Target, destrin from Solea (possibly a single domain of it): MTSGVKCTDQVTSVYSAMQLTKTDDDPSERPRIVQFNITNGYIDVTKIYRQKEIEGKEDVHKFFGSLFDEEKCCYFLYDCLYETKDTQKKDLVFIMWTPENSKVSDKMQYSSSKQSITKVMKAVKHMFEMQQLSDVRDKEDFADRLGREVIKVEGHALKKCGAFAKGK

Starting design, a 67-residue minibinder: NLEKEALSLFYQFFNLFEELGEEKEAEKIFKKFKKLAKKNKDLEEFAKYFKEHYKDYLKKIKKKKKQ

Modelled complex:
Amino acid sequence: MTSGVKCTDQVTSVYSAMQLTKTDDDPSERPRIVQFNITNGYIDVTKIYRQKEIEGKEDVHKFFGSLFDEEKCCYFLYDCLYETKDTQKKDLVFIMWTPENSKVSDKMQYSSSKQSITKVMKAVKHMFEMQQLSDVRDKEDFADRLGREVIKVEGHALKKCGAFAKGK
Amino acid sequence: NLEKEALSLFYQFFNLFEELGEEKEAEKIFKKFKKLAKKNKDLEEFAKYFKEHYKDYLKKIKKKKKQ
């Protein structure tokens, strides 16, 4: 598929930076959340949030959900920390955001261009399509998309897991 | 409404073509989408954009349908 909307070199560069886990890189400079938009006929990087910029946030997942605009489409790549009972995981999550109140032609443009960006993202574990703020902001719903056995997202326990801890 | 119907047809096309590989059914949906898109300038402009970005895919669909 070479005739569609193409990615800029910056998209490839930031993706490479996100998938690398080399110890000689400054951890505070690692991208954690990246926003992409289609502008001037290309998919381009429009915002990068690095570890140093989110470290002070009480809840990174809540901060991530605050970035979603109900009227504008975009793509996100999110390096998400989450846990199951047995394992702590750090996986890349790609999201195509096409909110209901956005322009219909933009929904079509982003949907038809999704493959162009995902083709350069070989190591992405999760790929989601989201249309409502609750798809991302409800931690239980978001966690269900990550997996059935997830008990924490970004260090915060899910409500269902809190019920288990209480017992009766 | 016209935009909701066009969006629905467009998403059906992508599911049939991309996920299921149902090229003949996808082409039927694409034809319905094109017909509907002519009724609205914004949709017609997107249909033109879409043809430019998926020209090679559409050629492959038409070539396979050739008798």

The site was a target helix bearing Val104, Ser105, Lys107, Met108, Gln109, Ser111, Ser112 and Gln115, together with the N-terminal loop residues Met1, Ser3 and Gly4. At the start, binder residues Leu7, Phe10, Phe33 and Phe46 gathered around the target's Met108, and binder Tyr11 hydrogen-bonded to target Ser111. All structures and binding outcomes here were predicted, with no affinity measurements behind them. Each step was compared with the reference, the best design up to that point.

Step 1 combined p.Ser8Arg and p.His53Asn, and ranked worse than the starting design. Binder Ser8, on helix 1, had made no lasting contact, while His53, on helix 3, had only grazed the target's Ser3 and Gly4. The variant could not be placed reliably on the target, and neither mutation could be blamed separately.

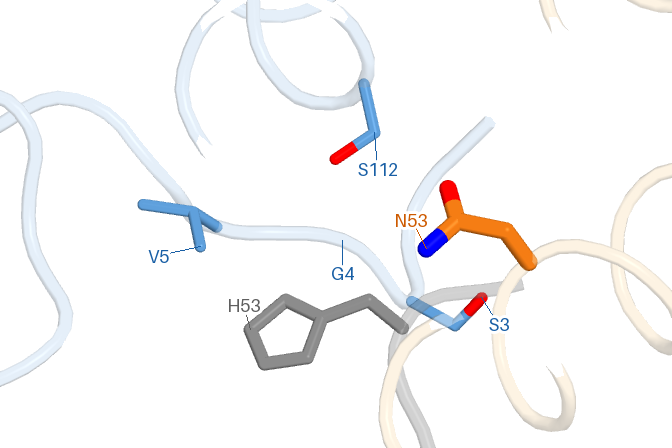
Close-up of p.His53Asn laid onto the earlier pose, with the old side chain gray, the new one orange, and target Ser3, Gly4, Val5 and Ser112 blue. The close-ups each come from a single predicted structure, whose polar contacts are dashed; a bond that most other predictions lack is treated as absent in the text.

Step 2, p.Phe50Ile, ranked worse. The binder's Phe50, on helix 3, had only brushed target Ser112, yet with isoleucine the binding pose became uncertain. So faint a contact hardly explained the result; the ring may instead have supported the binder's own helical bundle.

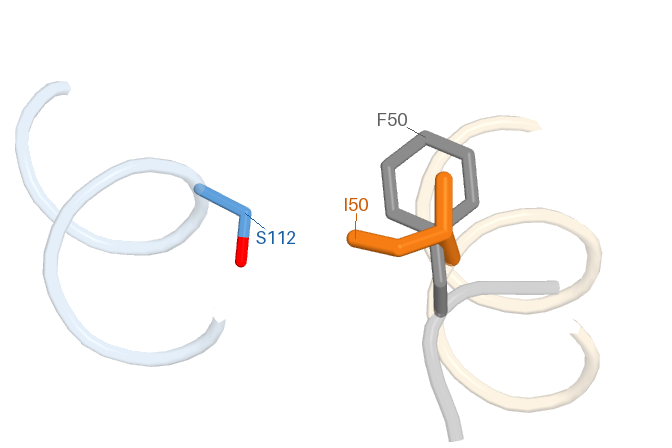
The p.Phe50Ile variant laid onto the earlier pose, beside target Ser112.

Step 3 paired p.Phe14Met with p.Tyr49Leu and ranked worse, leaving the starting design as the reference. Binder Phe14 had rested on target Ser112, and binder Tyr49 had lightly touched target Val5 and Gln109. With both rings replaced, no dependable pose emerged to show which loss mattered.

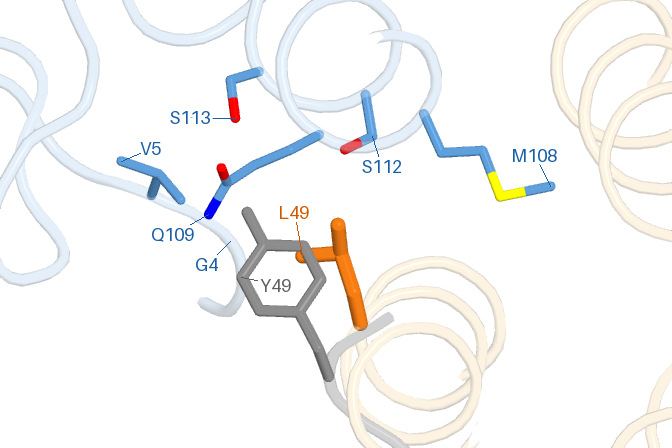
The p.Tyr49Leu mutation among target residues including Val5, Met108, Gln109 and Ser112.

Step 4, p.Phe46Ala, ranked better and became the reference. On binder helix 3, the phenylalanine had lain against target Ser105, Met108 and Gln109; the alanine met Val104, Ser105 and Met108 in a shifted pose. Binder Tyr49 now packed against target Met108 and hydrogen-bonded to Ser112, and binder Phe17 reached target Ser3, although binder Leu7 lost Met108. The bulky ring had probably kept the binder from settling into this arrangement.

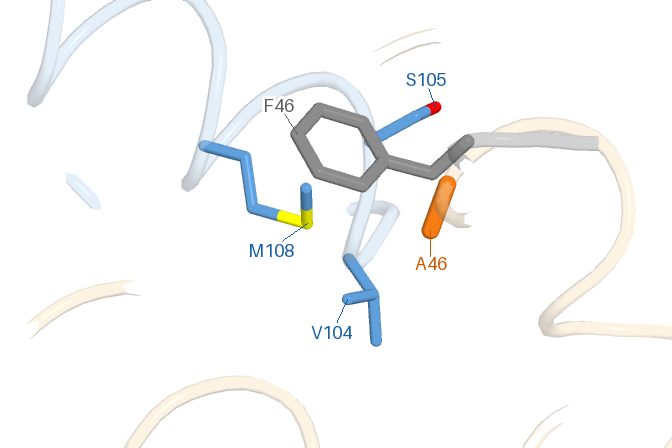
The p.Phe46Ala mutation with target Val104, Ser105 and Met108, the old binder laid onto the new pose.

Step 5 made p.His53Asn alone, which ranked far better and was carried forward. In the shifted pose the histidine had pressed against target Ser3, whereas the smaller asparagine scarcely reached it. A compact, neutral amide may have fitted this polar edge more comfortably, though the contacts did not explain the size of the gain. Step 1 had included the same mutation, but with Arg8 and Phe46 in the binder, so either could have accounted for the difference.

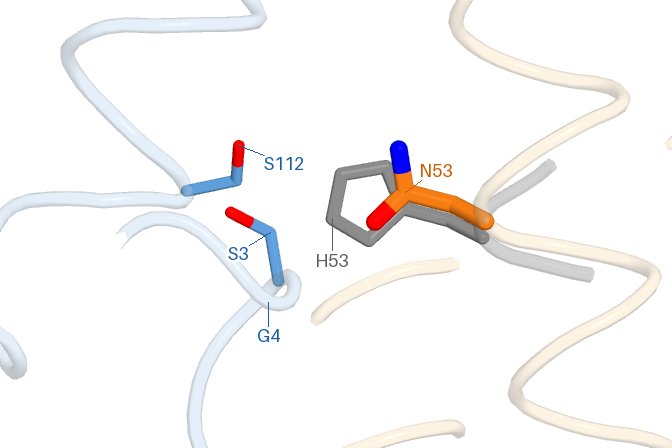
The p.His53Asn mutation near target Ser3, Gly4 and Ser112.

Step 6 introduced p.Phe14Leu and p.Tyr49Ile; the pair ranked better, and both entered the reference. Binder Leu14 kept the contact with target Ser112 and added Ser111. Binder Ile49 gave up the tyrosine's hydrogen bond to Ser112, but held target Met108 and Gln109 and added Ser105. Elsewhere, binder Glu45 and Asp56 came against target Ser105 and Ser3, respectively. Smaller aliphatic side chains plausibly let the helices nest more closely, but the credit could not be divided.

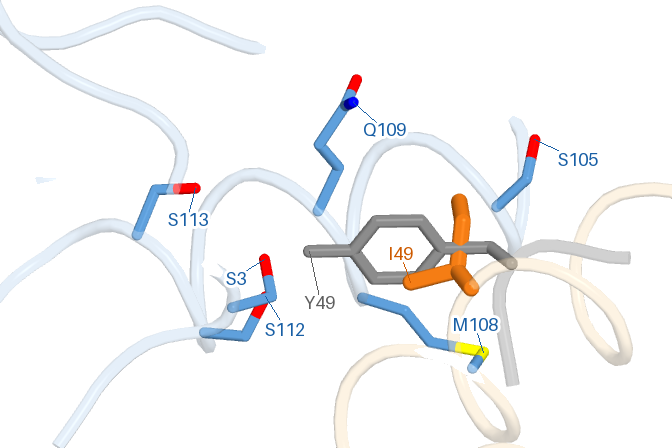
The p.Tyr49Ile mutation with target residues including Ser105, Met108, Gln109 and Ser112.

Step 7, p.Leu7Tyr, left the ranking about the same and was not kept. On binder helix 1, leucine had touched target Lys107, and tyrosine extended this to Met108 and Ser111. However, binder Tyr11 switched its hydrogen bond from target Ser111 to Glu129, and binder Ile49 lost target Gln109. The gains and losses appeared to cancel.

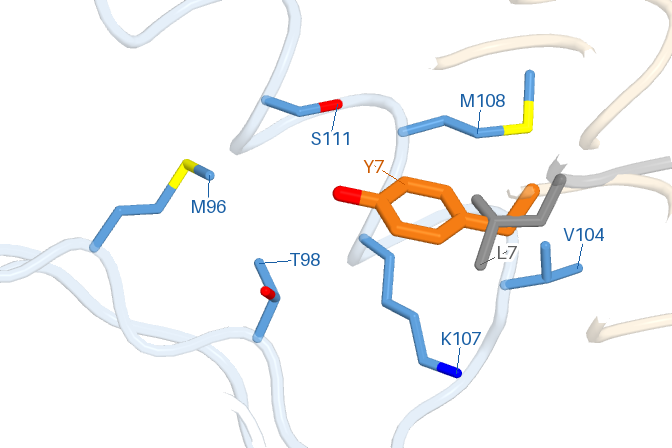
The p.Leu7Tyr mutation with target residues including Val104, Lys107, Met108 and Ser111.

Step 8, p.Asn53Lys, ranked worse. The binder's asparagine had only skimmed target Ser3 and Ser112, while lysine lay against Ser112 and hydrogen-bonded to its backbone. The new bond perhaps failed to repay the cost of confining a long, charged side chain and drawing it partly out of water.

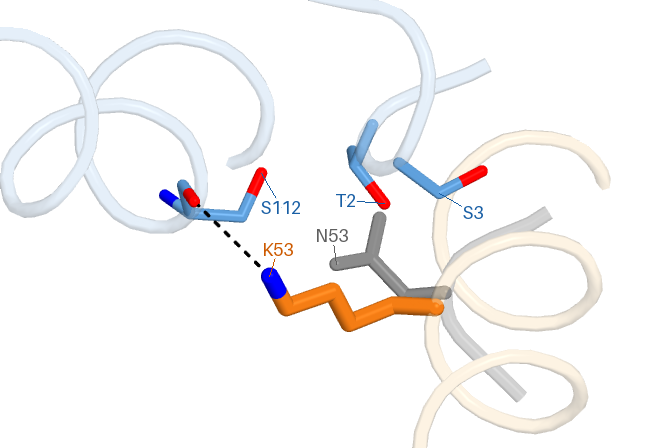
The p.Asn53Lys mutation beside target Thr2, Ser3 and Ser112.

Step 9, p.Lys39Leu, came out roughly level with the reference, which stayed as it was. Neither side chain at this position on binder helix 2 made a persistent contact with the target, consistent with a swap of charge for hydrocarbon mattering little there.

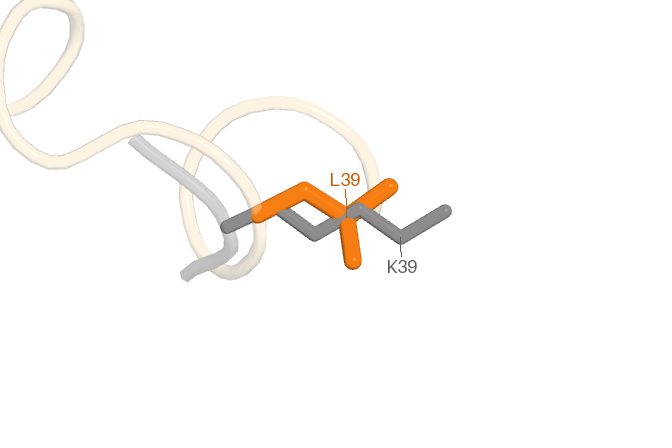
The p.Lys39Leu mutation, with no target residue near enough to draw.

In step 10, p.Phe10Met gave a worse ranking. From binder helix 1, phenylalanine had spanned target Met108 and Ser112, but methionine retained only Met108. Binder Phe50 gained a contact with Met108, and binder Asn53 a hydrogen bond to Ser112, without making up the loss. A broad, rigid ring seemed better suited to covering neighbouring turns of the target helix.

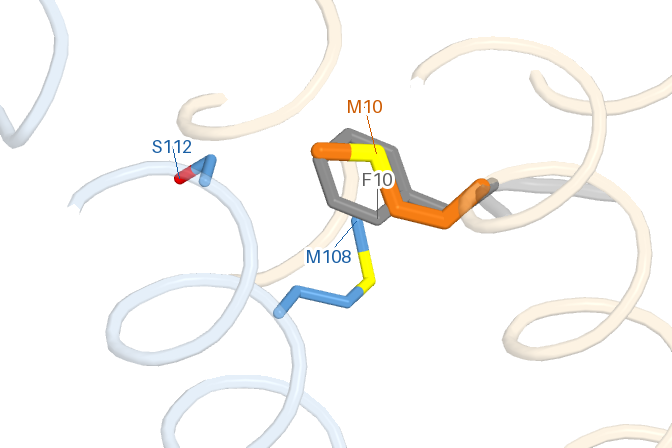
The p.Phe10Met mutation with target Met108 and Ser112.

Step 11, p.Ala46Leu, made no appreciable difference, so alanine stayed. Leucine kept the contacts with target Ser105 and Met108 and added Val104, while binder Glu45 lost Ser105. The position evidently had room for more than a methyl group, suggesting that the earlier trouble with phenylalanine lay in its greater bulk or rigid shape.

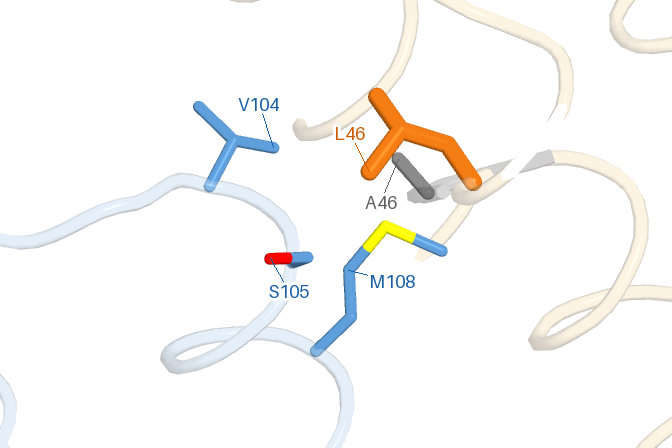
The p.Ala46Leu mutation beside target Val104, Ser105 and Met108.

Step 12, p.Phe17Leu, ranked worse. Both side chains reached from binder helix 1 to target Met1, and binder Phe50 gained a contact with target Met108, so no lost contact explained the result. An aromatic face often pairs favorably with methionine's sulfur, which leucine may have failed to reproduce.

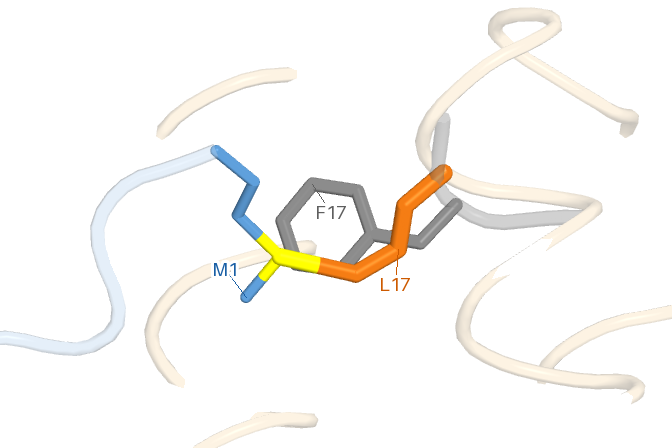
The p.Phe17Leu mutation next to target Met1.

With p.Leu14Ile, step 13 ranked worse. The binder's leucine had covered target Ser111 and Ser112, whereas isoleucine met only Ser112. Since the two are isomers, shape was the likely cause: branching next to the backbone changes a side chain's reach and suits a helix less well.

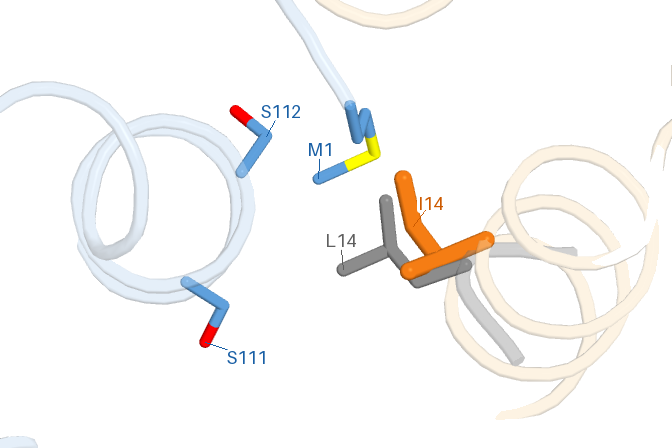
The p.Leu14Ile mutation with target Met1, Ser111 and Ser112.

Step 14, p.Phe33Met, ranked far worse. Phenylalanine had reached from binder helix 2 to target Met108, but methionine held no stable contact with the target. Binder Phe50 picked up Met108 without rescuing the design. The ring at position 33 probably formed one wall of a hydrophobic pocket around Met108, and may also have braced the binder's core.

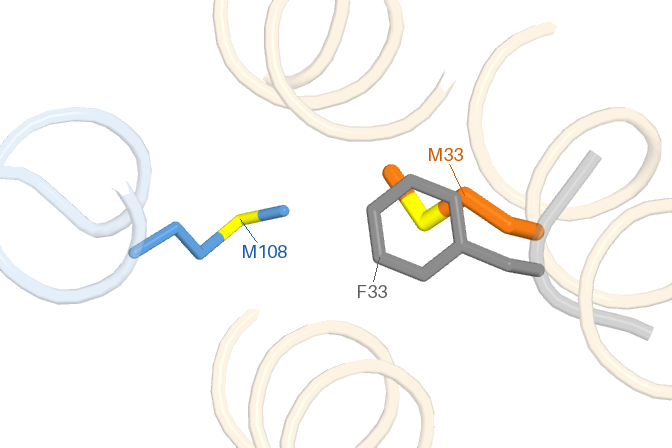
The p.Phe33Met mutation and target Met108.

Step 15 joined p.Glu3Met to p.Asn53Leu, and the combination ranked worse. Binder Met3 lay against target Val104 as the glutamate had. Binder Leu53 packed against target Ser112, which asparagine had merely grazed, and binder Phe50 gained target Met108. A nonpolar group beside a serine hydroxyl may have been unfavorable, but neither mutation was tested alone.

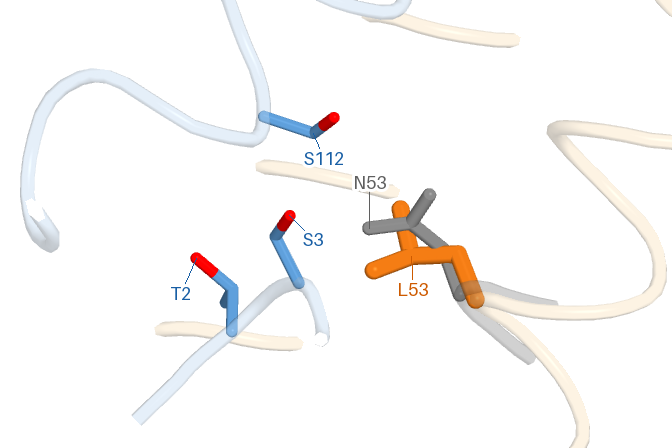
The p.Asn53Leu mutation near target Thr2, Ser3 and Ser112.

For step 16, p.Ile49Met, the ranking was worse. Methionine touched the same target residues as isoleucine, Ser105, Met108 and Gln109, but binder Ala46, a helical turn away, lost Ser105. The longer, more flexible chain may have loosened the seating of binder helix 3.

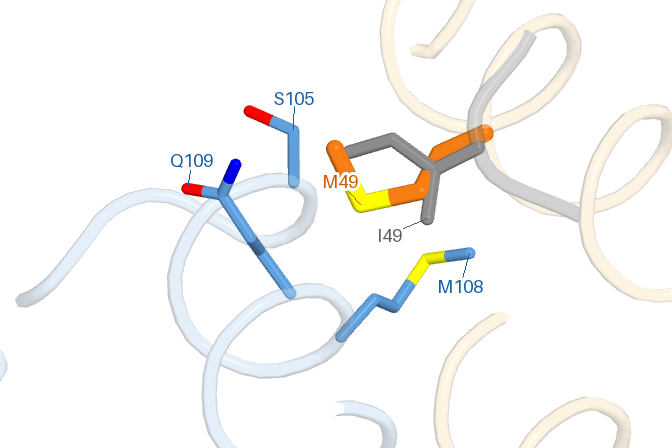
The p.Ile49Met mutation with target Ser105, Met108 and Gln109.

Step 17, p.Phe33Val, ranked far worse. Binder position 33 again lost its contact with target Met108, this time with nothing gained elsewhere. Valine was hydrophobic but presumably much too short to fill the space left by the ring.

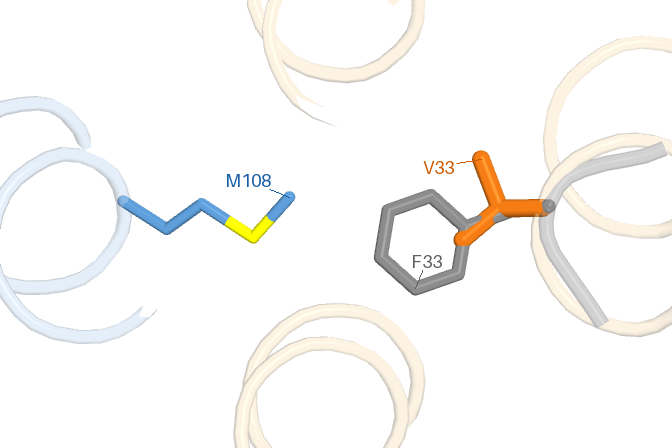
The p.Phe33Val mutation shown with target Met108.

Step 18, p.Asn53Asp, ranked worse. In place of asparagine's faint contacts, aspartate hydrogen-bonded to target Ser112. Binder Phe50 gained target Met108, but binder Tyr11 lost its hydrogen bond to target Ser111. With the side chain's size nearly unchanged, the added charge or that lost bond was the likelier cost.

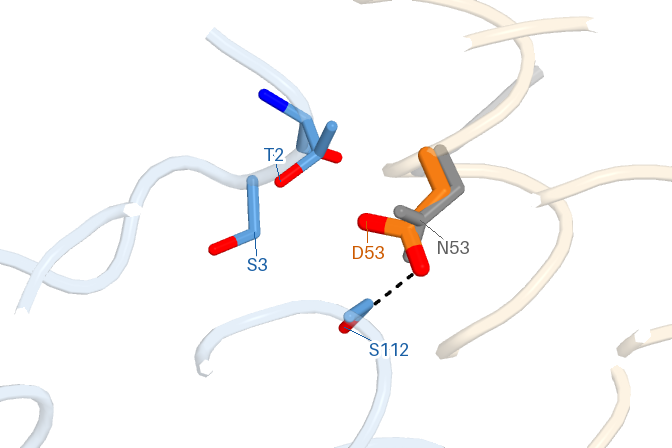
The p.Asn53Asp mutation beside target Thr2, Ser3 and Ser112.

In step 19, p.Phe33Leu ranked far worse. Leucine could not maintain the ring's contact with target Met108, although binder Phe50 gained one. Flexible, short and branched replacements had all fared similarly, implying that the position needed phenylalanine's size and flat shape as well as its hydrophobicity.

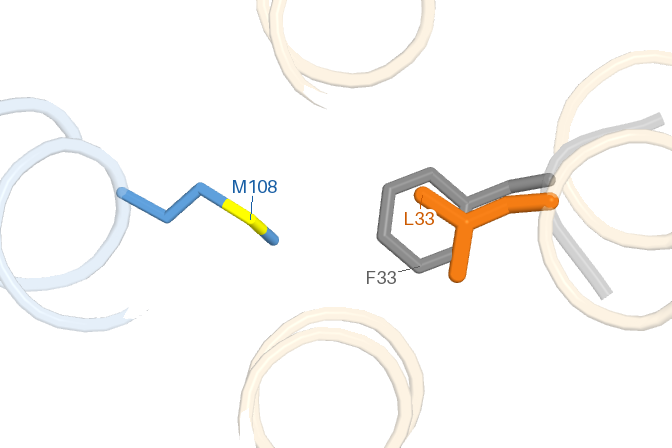
The p.Phe33Leu mutation together with target Met108.

The best design overall was the reference established in step 6, carrying p.Phe14Leu, p.Phe46Ala, p.Tyr49Ile and p.His53Asn. It ranked far better than the start, and its interface was predicted with confidence.

Final sequence: NLEKEALSLFYQFLNLFEELGEEKEAEKIFKKFKKLAKKNKDLEEAAKIFKENYKDYLKKIKKKKKQ

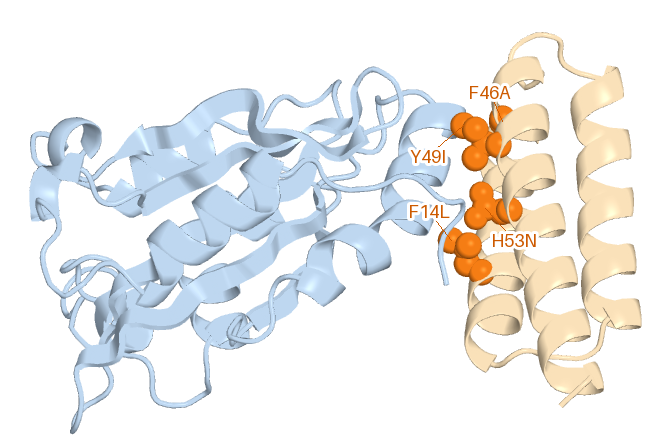
The whole final complex, with the target pale blue, the binder pale orange and the side chains that differ from the start as orange spheres.

The predictions favored a binder that enclosed the target's Met108 with Phe10, Phe33, Ala46 and Ile49. The ring at binder position 33 mattered most, and phenylalanine was also preferred at position 10 and at position 17, opposite target Met1. Other binder positions favored aliphatic side chains of particular shapes: alanine or leucine at 46, isoleucine over methionine at 49, and leucine over isoleucine at 14, against target Ser111 and Ser112. Around this centre, binder Tyr11 and Glu45 hydrogen-bonded to target Ser111 and Ser105, while binder Glu3, Leu7 and Asp56 met target Val104, Lys107 and Ser3, respectively. Binder position 53 did best with a small, neutral asparagine that hardly touched the target.

The predictions argued against replacing the binder's rings at 10, 17 and especially 33, against phenylalanine at 46, and against histidine or either tested charge at 53. Isoleucine at 50 was also disfavored, though tried only in the starting design. Extra contacts alone were a poor guide to predicted binding: several variants gained a hydrogen bond to target Ser112 or further packing on Met108 and still ranked worse.